Q: What is the starting design, and how does it sit?

A: It is an antibody Fv with no reliably predicted position on its target, a DUF1797 family protein from Lactobacillales. All structures and outcomes here are computed, not measured.

Q: Here are the sequences, numbered sequentially along each chain.

Target: MVDSKLKEIINRLAKTTEAEETNRTRRFARDGEDVCAVTYDPTTGSFTFEDLKRNESYEFDNIDLAAIEVFDIL

Fv: VH: EVQLEESGGGLVTPGGSLRLSCAASGYTVGDYSMSWVRQTPEKRLEWVAFIRRYSDDTSYPDTVKGRFTISRDDAKNTLYLQMSSLQSEDTAMYYCTRKLSLFFEYWGRGTTLTVSS VL: QAVVTQESALTTSPGETVTLTCRSSTGAITDGNFANWVQEKPDHLFTGLIGATNYRIAGVPVRFSGSLIGGKAALTITGAQTEDEAIYFCALAEIYGAVFGGGTKLTVL

Folding the sequences together gives this model.
Amino acid sequence: MVDSKLKEIINRLAKTTEAEETNRTRRFARDGEDVCAVTYDPTTGSFTFEDLKRNESYEFDNIDLAAIEVFDIL
Amino acid sequence: EVQLEESGGGLVTPGGSLRLSCAASGYTVGDYSMSWVRQTPEKRLEWVAFIRRYSDDTSYPDTVKGRFTISRDDAKNTLYLQMSSLQSEDTAMYYCTRKLSLFFEYWGRGTTLTVSS
Amino acid sequence: QAVVTQESALTTSPGETVTLTCRSSTGAITDGNFANWVQEKPDHLFTGLIGATNYRIAGVPVRFSGSLIGGKAALTITGAQTEDEAIYFCALAEIYGAVFGGGTKLTVL
Repeated sequence: MVDSKLKEIINRLAKTTEAEETNRTRRFARDGEDVCAVTYDPTTGSFTFEDLKRNESYEFDNIDLAAIEVFDIL
Repeated sequence: EVQLEESGGGLVTPGGSLRLSCAASGYTVGDYSMSWVRQTPEKRLEWVAFIRRYSDDTSYPDTVKGRFTISRDDAKNTLYLQMSSLQSEDTAMYYCTRKLSLFFEYWGRGTTLTVSS
Repeated sequence: QAVVTQESALTTSPGETVTLTCRSSTGAITDGNFANWVQEKPDHLFTGLIGATNYRIAGVPVRFSGSLIGGKAALTITGAQTEDEAIYFCALAEIYGAVFGGGTKLTVL
């Protein structure tokens, strides 16, 4: 089985979209420190990416875009 | 307001070297992935260098690999493109661009490199 | 390596809807190609418009939209304005690089 950082990120984000999910935020760490967080809003179908180092955020309506942003910051 | 301003272009003979600069304002240069893209005299666009945010991970197409080096200086908030072994095919307008995900968001106004004998 | 092909020129009028297309030599364009659209105005003024097929970059007017049509990436300008006269480049993007099309010159008369 091929190890993939991007596949792991997508899997974690996909869990936030499940109907029974109660915690829709996932935090990602680099060197033991959280660098970003992604929150799914089921009412809009959007992912909010937070860059915790710059205290800025972006919205994406596509899981792949959110995952790529996480991959890029790690 | 995000702005990018390239400089350092000029006329170079084949085999020569030159360093381009891209001064960033409105954000910290290390916080975003950035690229150099060139436009040839035939108006074709070609990506030539990439540096990943928060790291020194870089990537280049085969056409320039080994000859071009992208880097940044966080203290000066500036991106660089060091070019060596220049050939006539490297003649182009060179742009720096800030990436978000896979988007080419912001572009500078470019700086011209001419390689000619 | 893919060759990305665009119409060389198109002409439209203010208020009209125009669609620019982008085709890959290696096959149909899909969402996995992360198609981008970039606008070039005189003098070397480049602006990103669309990424990932249909994602409008912040600050881009809503009259610009992206889609996939018949295996091609498409940029549609709904209600073209005279300031939309420009060259439009398509790019098939990767994490670190991209393949650009030859550009479409849009004239608005």

With no contacts to go on, are VH p.Arg53Phe and VL p.Ile95Leu together harmful or helpful?

A: Harmful, the predictions suggest. This variant also lacks a dependable pose, so contacts cannot explain why. The starting design remains the baseline.

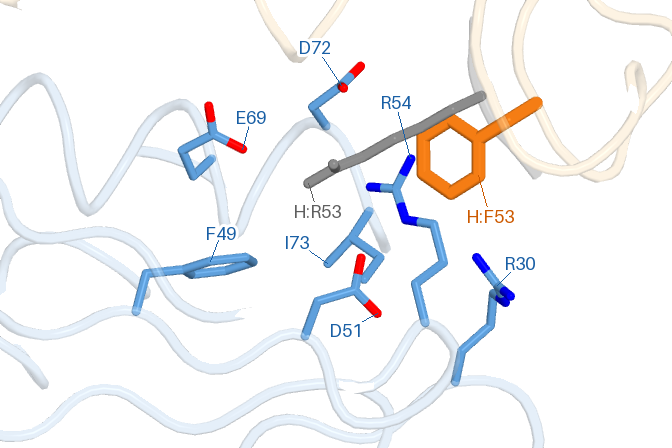
VH p.Arg53Phe with target Asp51, Glu69 and Asp72; close-ups show old side chains gray, new ones orange and target residues blue. Here and below, any dashes link polar atoms that lie close in one sampled model; some don't hold up in repeat predictions, and the text doesn't count them.

Q: Would VH p.Asp31Trp, VH p.Tyr32Arg and VL p.Tyr55Gln, also at positions without known contacts, bind better or worse?

A: Far better, as modelled, and all three carry forward. A clear pose emerges: VH Trp31 rests against target Arg54, and VH Arg32 hydrogen-bonds to target Tyr58. VL Gln55 hydrogen-bonds to the target backbone at Glu59 and Asp61. Trading an acid for a base may suit this acidic surface, but no substitution earns individual credit.

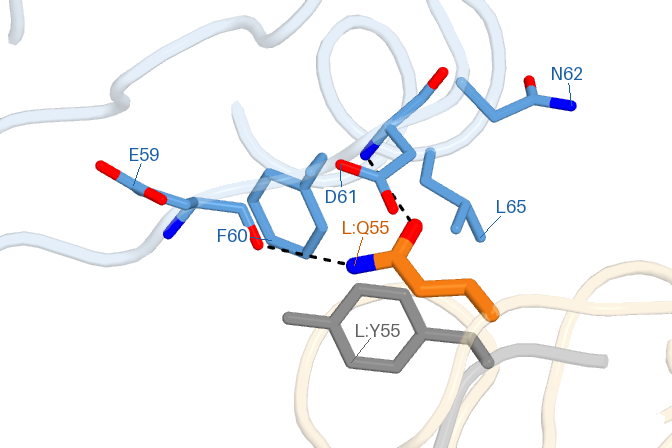
VL p.Tyr55Gln with target Glu59, Phe60 and Asp61.

Q: VH Arg32 bonds to target Tyr58, VH Arg53 forms salt bridges with target Asp51, Glu69 and Asp72, and VL Ile95 grazes target Leu6 and Phe71. Do VH p.Arg32Asn, VH p.Arg53Tyr and VL p.Ile95Val diminish binding?

A: Yes, predicted binding falls sharply and the pose becomes uncertain. Losing two positive charges near those acids is a likely cause.

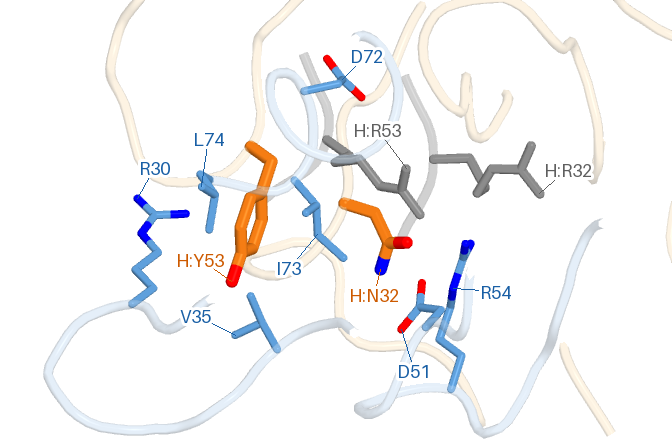
VH p.Arg53Tyr and p.Arg32Asn with target Asp51, Arg54 and Asp72.

Q: VH Phe103 contacts target Leu65, and VL Tyr96 brushes target Phe71. Do VH p.Phe103Tyr and VL p.Tyr96Arg make a stronger or weaker binder?

A: A much weaker one, by prediction, with no settled pose. An added hydroxyl or charge may be unwelcome beside these hydrophobic residues.

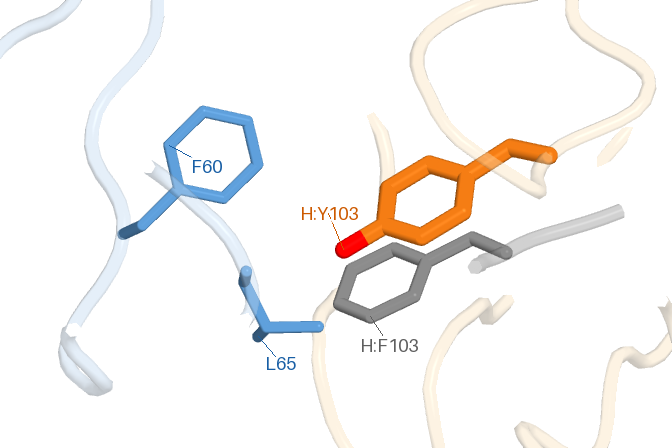
VH p.Phe103Tyr with target Phe60 and Leu65.

Q: VL Ala52 lies against target Leu65. What is the outcome of VL p.Ala52Trp with VH p.Arg32Val, which replaces target Tyr58's partner?

A: A large predicted reduction, leaving no reliable pose. Tryptophan may not fit alanine's space, and valine lacks arginine's charge and hydrogen bonding.

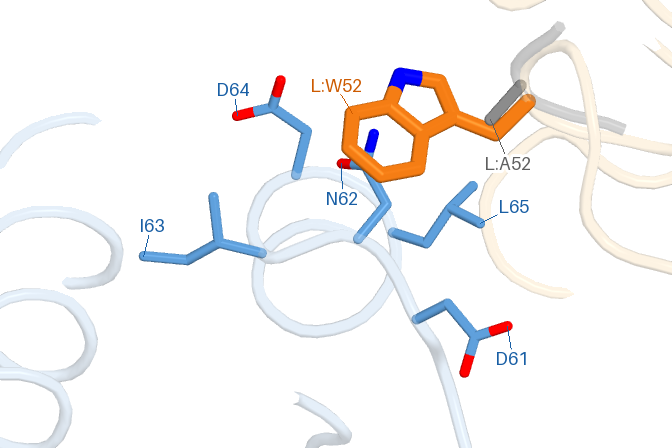
VL p.Ala52Trp overlaid on the baseline pose, with target Asp64 and Leu65.

Q: VL Asp31 has no steady contact, VL Phe34 meets target Asp64, and VL Ile95 grazes target Leu6 and Phe71. Is binding worse after VL p.Asp31Glu, p.Phe34Tyr and p.Ile95Met?

A: No, it is predicted to improve, making this the baseline. VL Tyr34 adds a hydrogen bond to target Asp64, and VL Met95 settles against target Phe71, perhaps through its longer reach. VL Glu31 makes no steady contact. The gains plausibly outweigh VH Arg52 losing its bond to the target's Leu74 backbone.

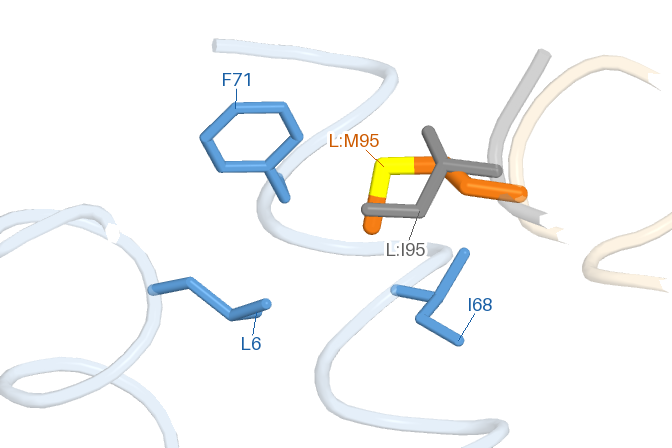
VL p.Ile95Met with target Leu6, Ile68 and Phe71.

Q: VH Met34 has no steady contact. VH Tyr54 touches target Lys53 and Ile73, and its backbone bonds to target Arg30. Are VH p.Met34Thr and p.Tyr54Leu harmful or helpful?

A: Helpful, according to the predictions, and both carry forward. VH Leu54 nestles against target Arg54 and Ile73, while VH Thr34 stays off the interface. VH Arg32 and Arg52 gain salt bridges to target Glu69 and Asp72, respectively. These may outweigh several lost hydrogen bonds, including the one to target Tyr58.

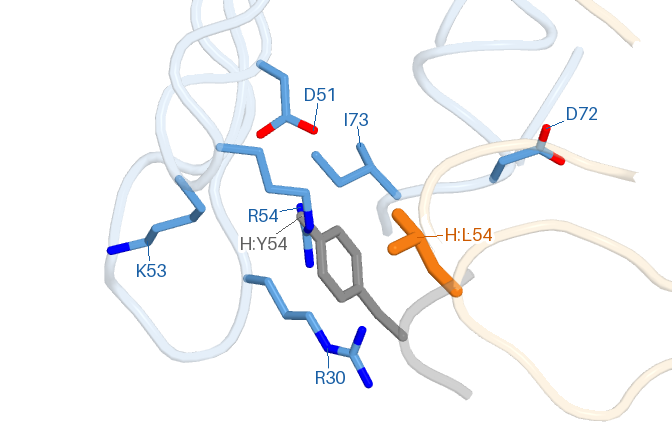
VH p.Tyr54Leu with target Lys53, Arg54 and Ile73.

Q: VH Leu100 covers target Tyr58 and Phe60. VH Ser101 hydrogen-bonds with the target's Leu65 backbone and Glu69, and VL Gln55 holds the target's loop backbone. Would VH p.Leu100Ile, VH p.Ser101Ile and VL p.Gln55Met bind better or worse?

A: Far worse, as modelled, with no trustworthy pose. Two side chains that bond to the target backbone become nonpolar, probably leaving those backbone groups unsatisfied.

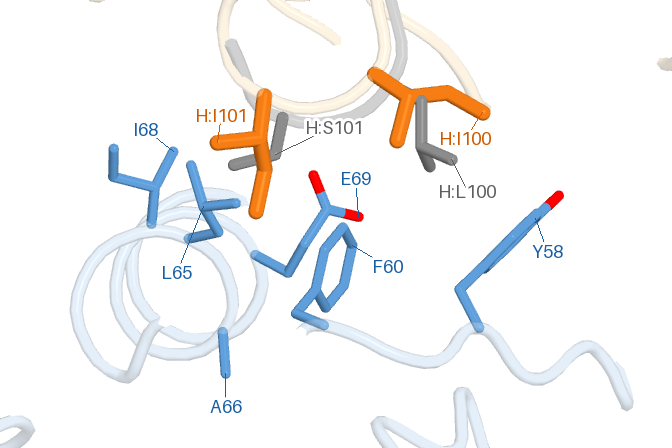
VH p.Ser101Ile and p.Leu100Ile overlaid on the baseline pose, with target Phe60, Leu65 and Glu69.

Q: VH Ser33 skims target Asp72, and VH Leu100 lies on target Tyr58 and Phe60. Do VH p.Ser33Arg and p.Leu100Asp diminish binding?

A: Yes, greatly, in the prediction, and the pose is unresolved. Aspartate probably suits those rings poorly, and arginine may crowd its neighbours despite the nearby acid.

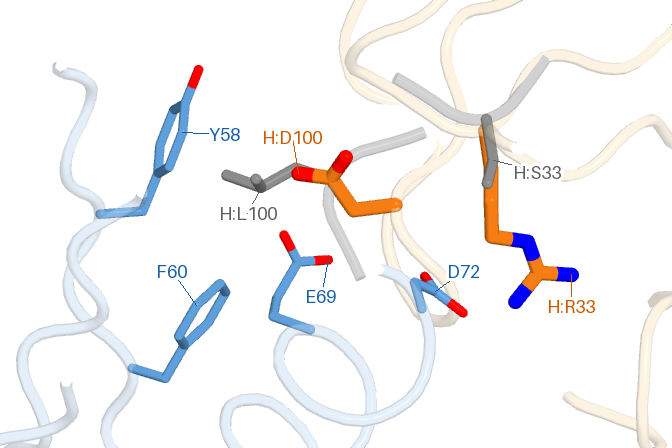
VH p.Leu100Asp and p.Ser33Arg overlaid on the baseline pose, with target Tyr58, Phe60 and Asp72.

Q: VH Ser101 and Leu102 both meet target Leu65, the latter also Ile68, and VL Tyr34 bonds to target Asp64. Do VH p.Ser101Leu, VH p.Leu102Met and VL p.Tyr34Arg make a stronger or weaker binder?

A: A far weaker one is predicted, without a firm pose. Bulk replacing serine's hydroxyl is again a suspect, though the other substitutions may contribute.

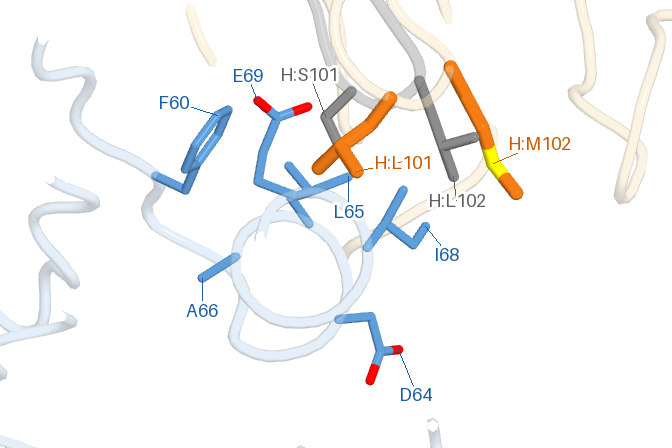
VH p.Ser101Leu and p.Leu102Met overlaid on the baseline pose, with target Leu65, Ile68 and Glu69.

Q: VH Leu100 touches target Tyr58 and Phe60, and VH Phe103 touches target Phe60 and Leu65. What is the outcome of VH p.Leu100Val with p.Phe103Ser?

A: A large computed reduction. VH Val100 keeps both partners, but VH Ser103 has none, suggesting lost hydrophobic packing.

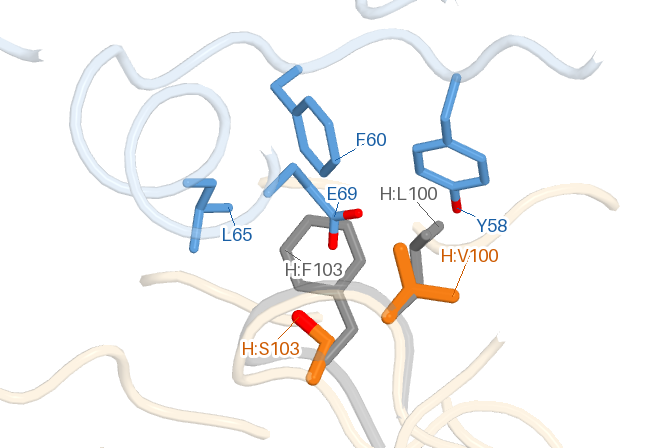
VH p.Leu100Val and p.Phe103Ser with target Tyr58, Phe60 and Leu65.

Q: Is binding worse after VH p.Phe103Ile alone, replacing that ring against target Phe60 and Leu65?

A: No, it is predicted to be better, and this becomes the baseline. VH Ile103 touches only target Leu65. VH Arg32 gains packing against target Tyr58, while VL Gln55 loses some against target Asp61. A compact hydrophobic side chain seems to fit better than a ring.

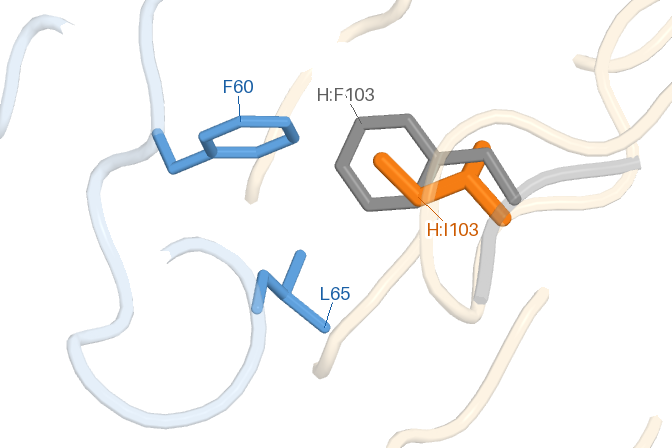
VH p.Phe103Ile with target Phe60 and Leu65.

Q: VH Leu54 contacts target Arg54 and Ile73, while VH Arg98 and VL Glu31 just reach target Tyr58 and Asn62, respectively. Are VH p.Leu54Ile, VH p.Arg98Leu and VL p.Glu31Met harmful or helpful?

A: Very harmful, the predictions indicate. VH Ile54 swaps target Arg54 for Arg30, VH Leu98 loses contact, and VL Met31 still grazes target Asn62. VH Arg32 loses target Tyr58 and Glu69, which may outweigh new contacts nearby.

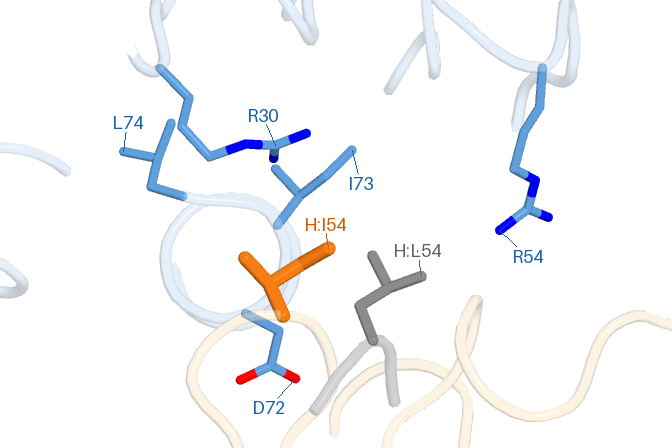
VH p.Leu54Ile with target Arg30, Arg54 and Ile73.

Q: VH Ser101 and VL Gln55 still hydrogen-bond to the target backbone. Would VH p.Ser101Leu with VL p.Gln55Tyr bind better or worse?

A: Far worse, by prediction, with no dependable pose. Both larger replacements probably disrupt those bonds.

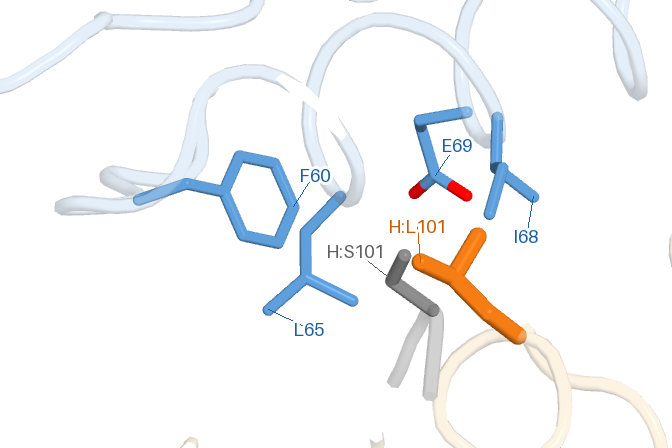
VH p.Ser101Leu with target Phe60, Leu65 and Glu69.

Q: VH Leu54 meets target Arg54 and Ile73, VH Leu100 the two target rings, and VH Ser101 the target's Leu65 backbone. Do VH p.Leu54Phe, p.Leu100Val and p.Ser101Ala diminish binding?

A: Yes, predicted binding drops steeply. VH Phe54 and Val100 keep their partners. VH Ala101 retains its backbone bond to target Glu69 but cannot bond to target Leu65, so serine's hydroxyl may matter beyond its small size. VH Arg32 also leaves target Tyr58.

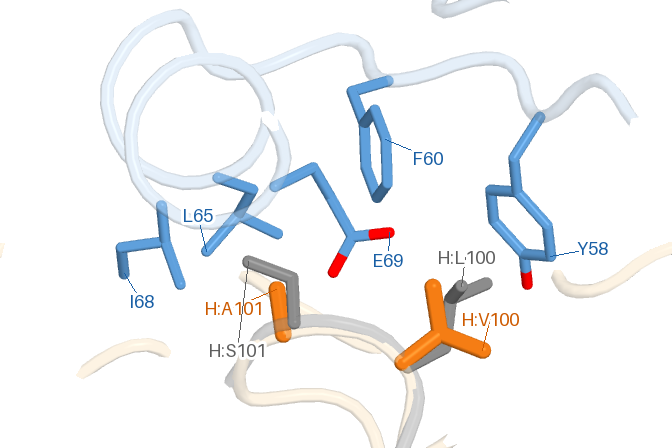
VH p.Ser101Ala and p.Leu100Val with target Tyr58, Phe60, Leu65 and Glu69.

Q: Which design is best overall?

A: The baseline reached with VH p.Phe103Ile, confidently posed and predicted to bind far better than the start: VH: EVQLEESGGGLVTPGGSLRLSCAASGYTVGWRSTSWVRQTPEKRLEWVAFIRRLSDDTSYPDTVKGRFTISRDDAKNTLYLQMSSLQSEDTAMYYCTRKLSLIFEYWGRGTTLTVSS VL: QAVVTQESALTTSPGETVTLTCRSSTGAITEGNYANWVQEKPDHLFTGLIGATNQRIAGVPVRFSGSLIGGKAALTITGAQTEDEAIYFCALAEMYGAVFGGGTKLTVL

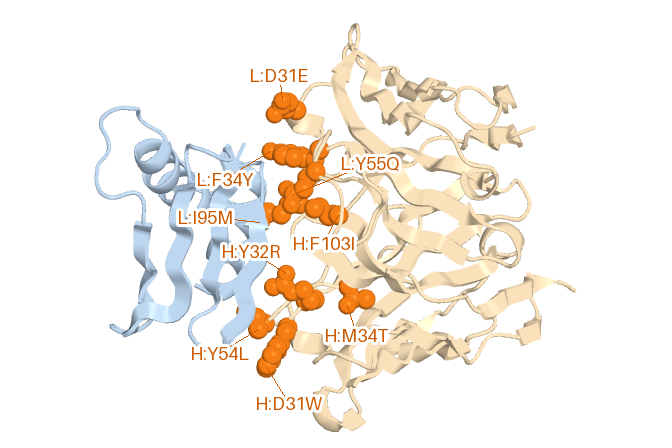
The final complex, with target pale blue, binder pale orange and side chains differing from the start as orange spheres.

Q: What does this target want from a binder?

A: The predictions favor hydrophobic side chains over target Tyr58, Phe60, Leu65, Ile68 and Phe71, supplied by VH Leu100, Leu102 and Ile103 and VL Met95, with little VL Ala52 fitting alongside. VH Trp31 and Leu54 cover target Arg54. Target Glu69 and Asp72 pair with arginines at VH 32, 52 and 53. VH Ser101 and VL Gln55 hydrogen-bond to the target backbone, and VL Tyr34 to target Asp64.

The predictions disfavor removing those arginines, replacing the backbone-binding residues, enlarging VL Ala52, or putting polar groups at VH 100 or 103. Only VH p.Phe103Ile appears alone, so the other preferences are inferred from combinations.